# Mutational analysis of a minibinder against a Flavobacteriaceae DUF4397 protein

A phenylalanine in a surface loop is the most distinctive residue of the site examined here, a surface otherwise rich in aspartates and small or polar side chains. The target is a DUF4397 domain-containing protein from Flavobacteriaceae, and the binder is a 69-residue minibinder. All structures and binding changes described here are predictions of a computational model, not experimental observations.

Target sequence: MRKFLALPLLVAFVGFTSCSDSEDNDEPVVEENNEILSYEGIELKLDDSDTEDYGIAFSTATGETYSYAEISADNIADIDIVSATNQAFIAFNSPDADDVLSEIEGAKSTKIQVSNVAMTVAEFDAMEDDTLLKDLTVSDDNEAQSITYREVVLFETAEGKIGAFKINMLNAQRISIDVKVMK

Starting binder: QERPYTEKRAEAFLEILEKAEREGRKFSKYILKRLLRQLEYIREKFSEDPEDKEIFDEARRIILEALRQ

A model of the two together, with the target as the first chain:
């Protein structure tokens, strides 16, 4: 009552000498939809700054930033990430978890986490396609808090686009980040 | 010798509040509430010792007083 039929199938599989024919010319097709969007030097206002020169949120689809005054029900669907950063605490929120934007109908849900998968800043900087992004699982968190310069933040937009950002610098007025996201 | 991470963070929050006082700046209630939650996050997640309690309590008192105005 044992299944010897599996052995003949394995032998037939091993008997395929055509395996050597499939090793060439397969590589070009693998890279067709590997594109990412890359935004360098996105600048967002600090909470403890009185400047009006910077937005507080941005779109990963366009790289555009928005001030609180610019945001309404008409454009809230463009917004993926909100800064909650001050000089003591680097943090980012999903729009639907932000104290102000969550009051606007249509605020989206972005998964955001500090990387616990150990995407390093060096890996982020070297990223030119979605290879490091496409298989990530981003935690179902709506905030990334207490971030350091040595950490990469992972996110997944409401549209399912997986991305990451890193902190470039912070001064008394704004934080600068680099963002990479699946196209 | 470096001070504990939580003590450094609590001092940074206090400096934000004291700088605003020195400059005559007011934070919105929305910003004050966010600062308070961030301060409590640091205390909860990283404090294992009450030695930095005075710094946290001072920053918290300033925020709560500002919220009452």
């Amino acid at each position: 009552m044992r299944k010897f039929l599996a052995l003949p199938l394995l032998v037939a599989f091993v008997g395929f000498t055509s395996c050597s024919d499939s090793e060439d010319n397969d590589e070009p097709v693998v890279e067709e939809n590997n594109e990412i969007l890359s935004y360098e030097g996105i600048e967002l206002k600090l909470d403890d700054s009185d400047t009006e020169d910077y937005g507080i949120a941005f779109s990963t689809a366009t790289g555009e930033t928005y001030s609180y005054a610019e945001i309404s029900a008409d454009n809230i669907a463009d917004i993926d990430i909100v800064s909650a950063t001050n000089q003591a605490f680097i943090a980012f929120n999903s729009p639907d978890a932000d104290d102000v934007l969550s009051e606007i109908e249509g605020a989206k849900s972005t998964k955001i986490q500090v990387s616990n998968v150990a995407m390093t800043v060096a890996e982020f900087d070297a990223m030119e396609d979605d290879t490091l992004l496409k298989d990530l699982t981003v935690s179902d968190d709506n905030e990334a808090q207490s971030i350091t310069y040595r950490e990469v933040v992972l996110f997944e937009t409401a549209e399912g686009k997986i991305g990451a950002f890193k902190i470039n610098m912070l001064n008394a007025q704004r934080i600068s980040i680099d963002v990479k996201v699946m196209k | 010798q470096e001070r504990p991470y939580t003590e450094k963070r609590a001092e940074a929050f206090l400096e934000i509040l004291e700088k605003a006082e020195r400059e005559g700046r007011k934070f919105s209630k929305y910003i004050l509430k966010r600062l308070l939650r961030q301060l409590e996050y640091i205390r909860e997640k990283f404090s294992e010792d009450p030695e930095d309690k005075e710094i946290f309590d001072e920053a918290r008192r300033i925020i709560l007083e500002a919220l009452r105005q």

The phenylalanine, target F89, meets F13 from the binder's first helix and Q38, Y41 and I42 from its second. Binder I16, R25, F27 and I31 lie along the target's acidic D47–D50 loop, while binder Y30, R34 and R37 face a patch around target D98 and D99. Each trial mutates the parent, meaning the best design so far, and is compared with it.

## 1. Q38A

Following Q38A, the binder is predicted to bind far less tightly. In the parent, this second-helix glutamine hydrogen-bonds to target N86 and the backbone of A84 while resting against F89. Alanine keeps the F89 contact but can form neither bond, and a new contact between binder L35 and target N86 does not compensate. The amide therefore appears to be an important anchor, and the parent is retained.

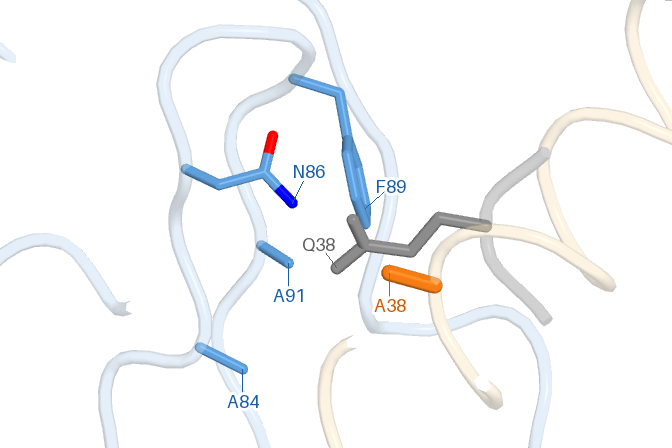
Q38A with target A84, N86, F89 and A91, with the old side chain in gray, the new one in orange and target residues in blue. Each close-up shows one of several predicted models, with close polar atoms joined by dashes; the text goes by what most predictions agree on, which may be fewer bonds.

## 2. P4L

Under P4L, predicted affinity hardly moves. Neither proline nor leucine makes lasting contact with the target from this N-terminal loop position. Binder R34 loses its hydrogen bond to target Y68, at no evident cost. The mutation is not kept.

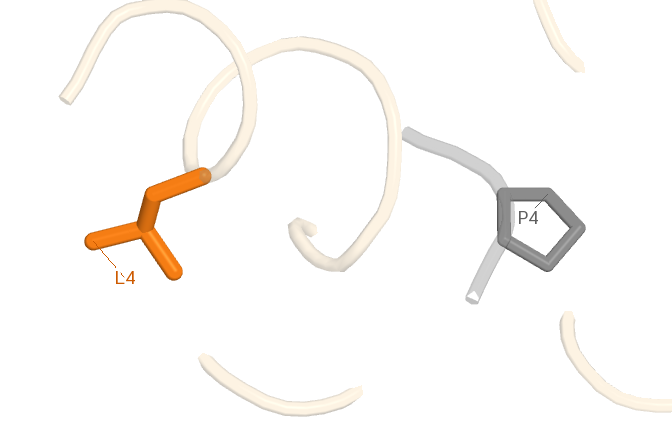
P4L, with the old binder laid onto the new pose and no target residue near enough to draw.

## 3. S28P

If S28P is applied, binding is expected to go up. Position 28, in the loop before the second helix, engages the target with neither side chain. Elsewhere, binder R34 gains a salt bridge to target D99, and binder Y5 reaches target F89. Proline restricts the backbone and may steady the start of the helix, although this is only an inference. The variant becomes the parent.

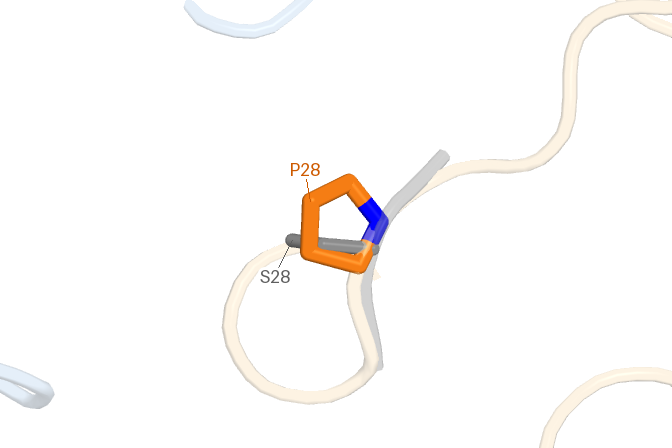
S28P, with no target residue near enough to draw.

## 4. I16R and I42M

With I16R and I42M together, predicted binding worsens greatly. In the first helix, I16 lies against target D48, N86, Q87 and A88. Arginine forms a salt bridge with D48 and hydrogen-bonds to the backbones of D48 and A172, but leaves the N86–A88 stretch. M42, in the second helix, preserves the contact with target F89.

The binder repositions, separating its A12 from target A88 and its F13 from target F89. The new polar bonds seem a poor exchange for that packing, though neither mutation is isolated. Both are discarded.

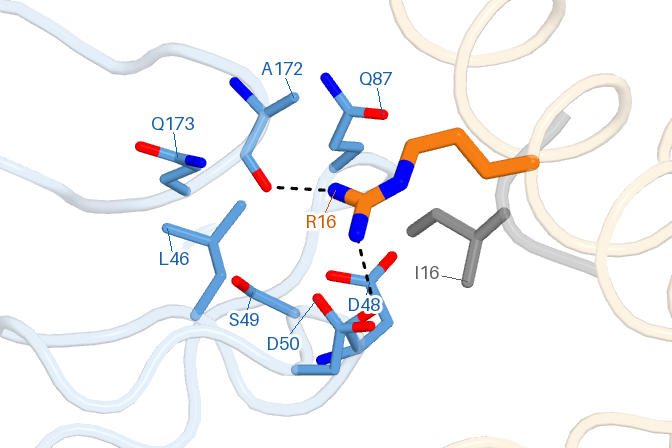
I16R with target residues including D48, Q87 and A172, the old binder laid onto the new pose.

## 5. E2D and R3S

The computed verdict on E2D with R3S is essentially neutral. In the N-terminal loop, E2 has no stable partner and R3 only grazes target T148 and Y149. Afterwards, D2 brushes Y149 and S3 rests against it. These peripheral contacts appear to matter little, and the parent stands.

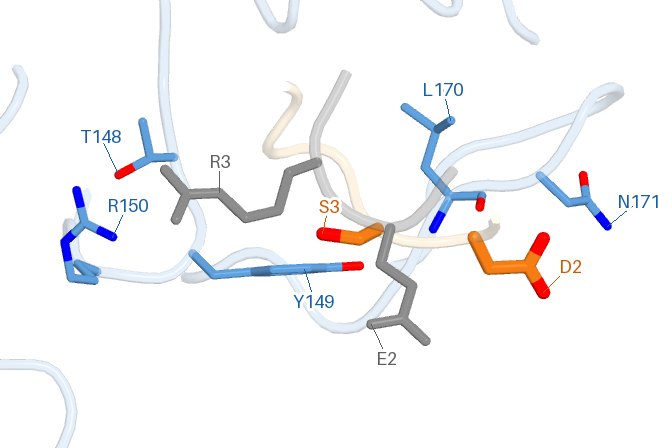
R3S and E2D with target T148, Y149, R150, L170 and N171.

## 6. I16Y

Following I16Y, the binder is predicted to bind about as tightly as the parent. Tyrosine retains isoleucine's contacts with target D48, N86, Q87 and A88 and adds a hydrogen bond to D48. Binder A12 loses target A88, however, and binder R25 trades packing against target D50 for D48. The position evidently accommodates a ring that covers the same surface, but the mutation is not adopted.

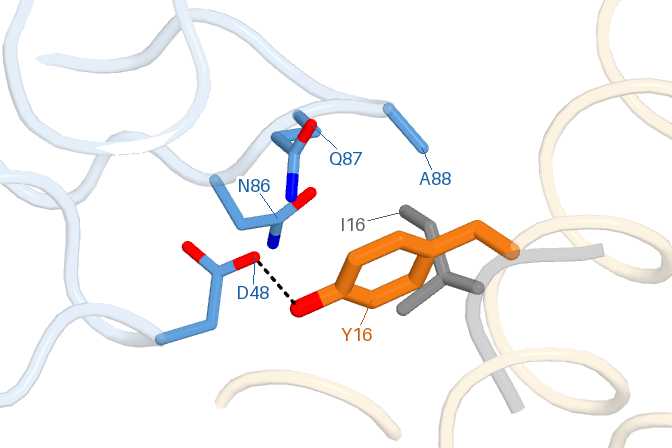
I16Y with target D48, N86, Q87 and A88, the old binder laid onto the new pose.

## 7. F13W and Q38H

Under F13W and Q38H, modelled affinity moves sharply downward. W13 keeps phenylalanine's contact with target F89 but loses A88. H38 lies against target A84, F89 and A91 without reproducing either of glutamine's hydrogen bonds, and binder I16 parts from target Q87. The missing bonds echo trial 1, although the bulkier tryptophan may also contribute. Neither mutation is kept.

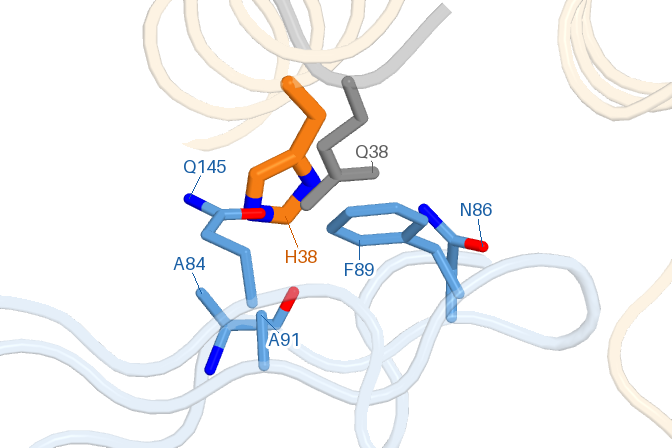
Q38H with target A84, N86, F89, A91 and Q145.

## 8. R3K and Y5N

If R3K and Y5N are applied, binding is expected to stay roughly flat. K3 gives up arginine's marginal contact with target T148 and Y149, and N5 loses the tyrosine's packing against target A88, F89 and I90. That an aromatic contact can disappear so cheaply suggests that the N-terminal loop bears little load. The parent is unchanged.

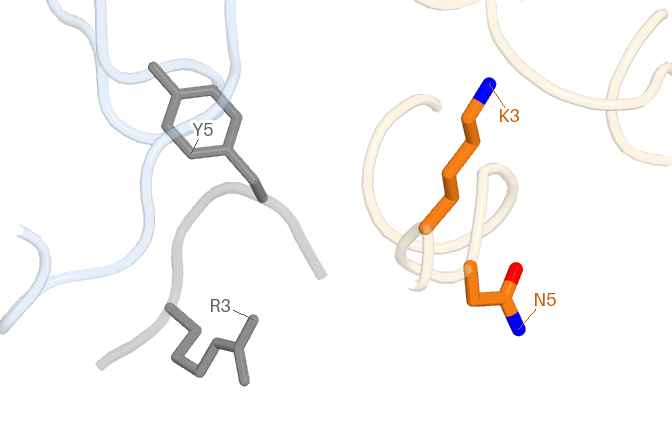
Y5N and R3K, with the old binder laid onto the new pose and no target residue near enough to draw.

## 9. Y30D

With Y30D, predicted binding worsens. Early in the second helix, the tyrosine covers target Y68, D99 and V100, whereas aspartate merely skims the last two. Binder R34 also loses its salt bridge to target D99, and binder Y5 leaves target F89. Reduced coverage is a likely cause, perhaps compounded by placing a carboxylate near D99. Tyrosine is retained.

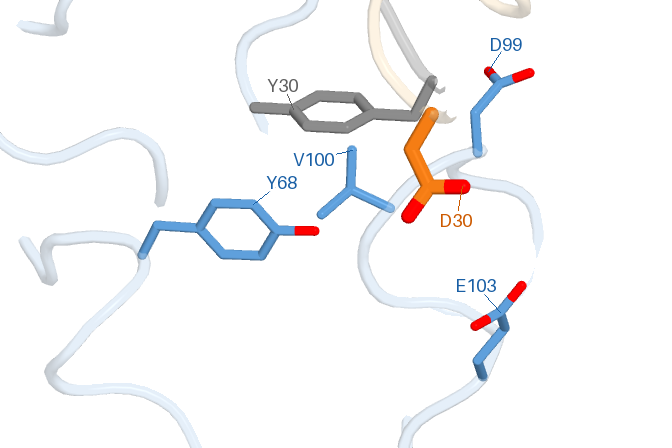
Y30D with target Y68, D99, V100 and E103.

## 10. I16S and Y30V

The computed verdict on I16S with Y30V is destabilizing for binding. S16 hydrogen-bonds to target D48 and Q87 but no longer reaches N86 or A88. V30 holds target Y68 and V100 but loses D99. The binder settles differently: its R9 and A12 form hydrogen bonds to target Q87, while its Y5 and F13 leave F89 and A12 leaves A88. As in trial 4, added polar bonds do not appear to repay lost packing. The cost cannot be divided between the mutations, and both are dropped.

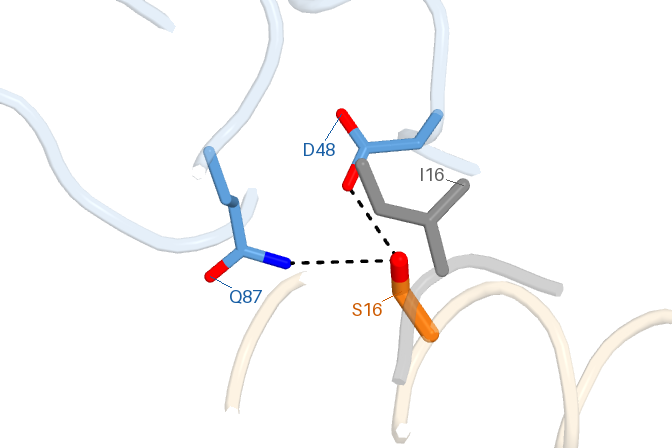
I16S with target D48 and Q87, the old binder laid onto the new pose.

## 11. E2L and L35R

Following E2L and L35R, the binder is predicted to bind much less tightly. L2 brings a previously unengaged position against target E151 and I167. In the second helix, L35 only grazes target N86, whereas arginine rests against it and forms salt bridges with D47 and D48.

Despite this charge complementarity, the binder is displaced, losing contacts from its Y5, I16 and R25 to target F89, N86 and D50, respectively. Either new side chain could be drawing it out of register. The pair is rejected.

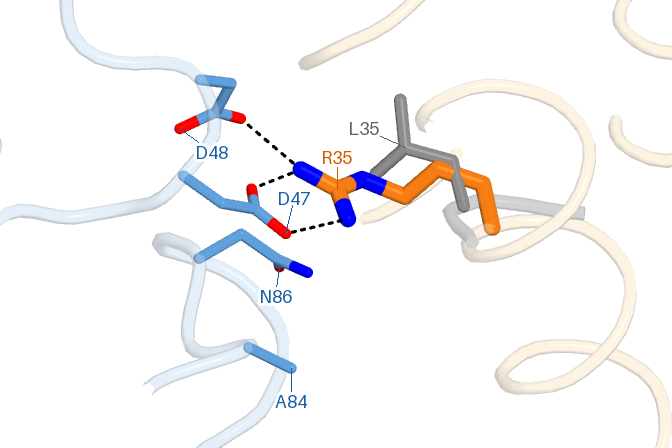
L35R with target D47, D48, A84 and N86.

## 12. Y5H and R25A

Under Y5H and R25A, predicted affinity falls steeply. H5 loses the tyrosine's contacts with target A88, F89 and I90. A25, in the loop between the first two helices, loses arginine's hydrogen bond to the target D48 backbone and its contact with D50. The binder also moves, and its I16 leaves target Q87. Because the Y5 contacts are dispensable in trial 8, R25A is the likelier cause, though it is not tested alone. The parent stands.

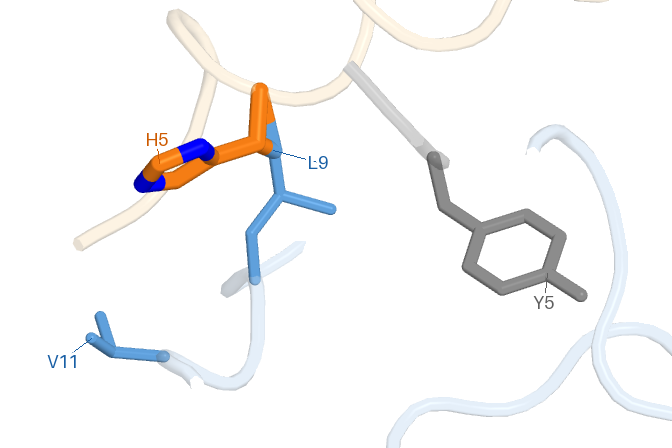
Y5H with target L9 and V11, the old binder laid onto the new pose.

## 13. R3M

If R3M is applied, binding is expected to remain about level. Arginine's faint contact with target T148 and Y149 becomes an equally faint one with T148 and L170. Together with the serine and lysine variants, this suggests that position 3 needs no particular chemistry. The mutation is not kept.

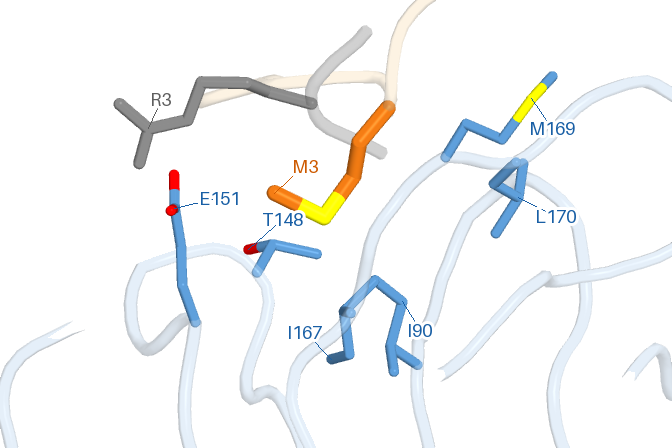
R3M with target residues including T148 and L170, the old binder laid onto the new pose.

## 14. R9P and L35F

With R9P and L35F together, predicted binding improves. In the first helix, R9 brushes target A88 and S146, and proline retains only the light contact with A88. The larger change is at position 35, where leucine scarcely reaches target N86 but phenylalanine lies against D47, D48 and N86. Binder R25 gains contact with target S49, while binder Y5 and I16 lose target F89 and A88, respectively.

The ring plausibly fills underused space beside the acidic loop, without the displacement seen in the arginine variant. A contribution from proline cannot be excluded, and both mutations enter the new parent.

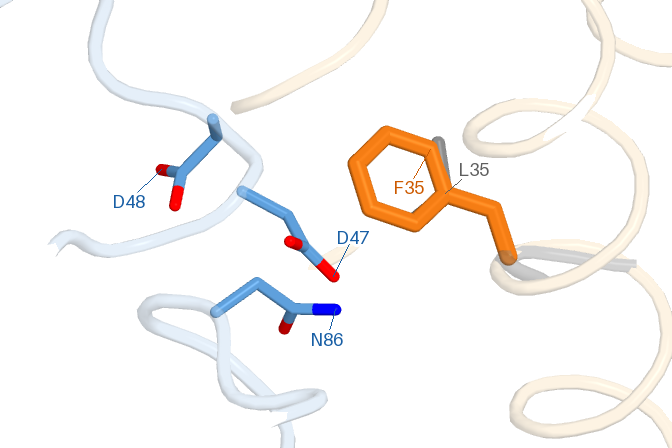
L35F with target D47, D48 and N86.

## 15. E2D

The computed verdict on E2D alone is close to neutral. The shorter acid loses a glancing contact with target R150, and binder F35 slips away from target D48, neither with an evident penalty. The N-terminus again appears permissive, and the parent is retained.

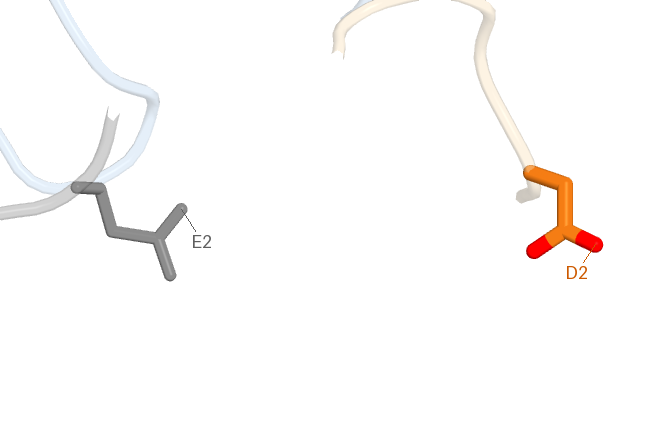
E2D, with the old binder laid onto the new pose and no target residue near enough to draw.

## 16. R25E and Y30S

Following R25E and Y30S, the binder is predicted to bind less tightly. Glutamate forfeits arginine's hydrogen bonds to the backbones of target D48 and S49 and brings a negative charge close to D50. S30 keeps only target V100, losing Y68 and D99. Binder R34 gains packing against target D47 but loses its D99 salt bridge, and binder F35 leaves target D48. Charge repulsion and reduced coverage may both contribute, and neither mutation is kept.

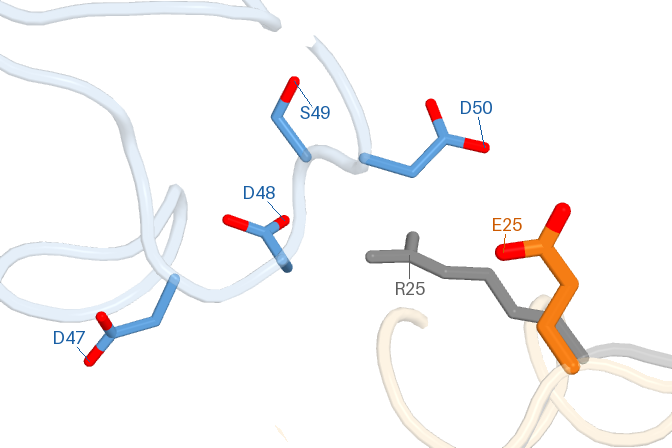
R25E with target D47, D48, S49 and D50.

## 17. Q38V

Under Q38V, modelled affinity drops far below the parent's. Like alanine, valine touches target F89 but cannot hydrogen-bond to A84 or N86. New contacts, including binder F46 with target F89 and binder R34 with the target S83 backbone, do not compensate, and binder R25 loses target S49. Every replacement tried at position 38 removes the same hydrogen bonds, strengthening the inference that they are critical. Glutamine stays.

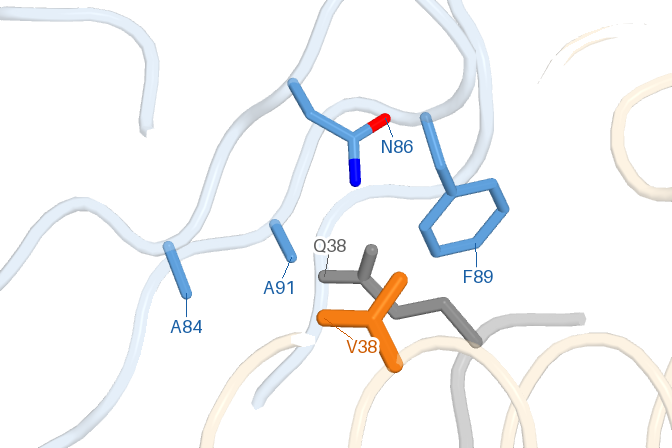
Q38V with target A84, N86, F89 and A91.

## 18. P9I and R34K

If P9I and R34K are applied, binding is expected to go down. I9 reaches target F89, where proline only grazes A88. K34 preserves the salt bridges to target D47 and D98, the hydrogen bond to Y68 and the contact with A84, but not the salt bridge to D99. Binder Y30 also loses target D99, and binder Y41 loses target S146. Arginine's broad guanidinium group may span the aspartates better than lysine's amine, though losing the proline could also matter. Both mutations are discarded.

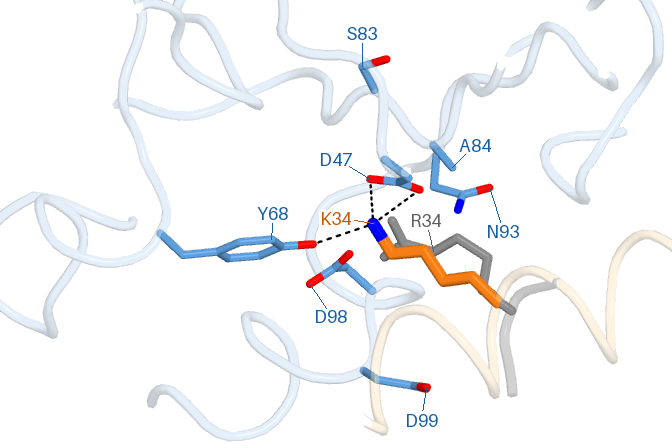
R34K with target residues including D47, Y68, A84, D98 and D99.

## The final design and the requirements of the site

The best design is that of trial 14, carrying R9P, S28P and L35F. It is predicted to bind far better than the starting binder, and its interface is modelled with confidence.

Final binder: QERPYTEKPAEAFLEILEKAEREGRKFPKYILKRFLRQLEYIREKFSEDPEDKEIFDEARRIILEALRQ

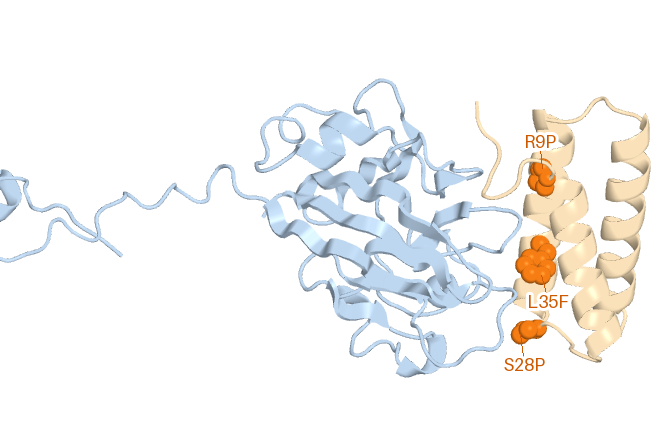
The final complex, with the target in pale blue, the binder in pale orange and the side chains that differ from the start as orange spheres.

The predictions favor a glutamine at binder position 38, hydrogen-bonded to target A84 and N86, with binder F13, Y41 and I42 enclosing target F89. Around the target's aspartates, they favor arginine at binder position 25, against the D48–D50 loop, and at 34, bridging D47, D98 and D99. Large hydrophobic or aromatic side chains complete the interface: isoleucine or tyrosine at 16, tyrosine at 30 and probably phenylalanine at 35. Proline at 28 appears to help indirectly, the role of proline at 9 is unresolved, and positions 2 to 5 seem largely tolerant.

The predictions disfavor removing the amide at 38, shrinking the side chain at 30, or placing acids at 25 or 30. They also caution against adding positive charge simply because the target is acidic: the variants with arginine at 16 or 35, each carrying a second mutation, gain salt bridges but lose the established fit.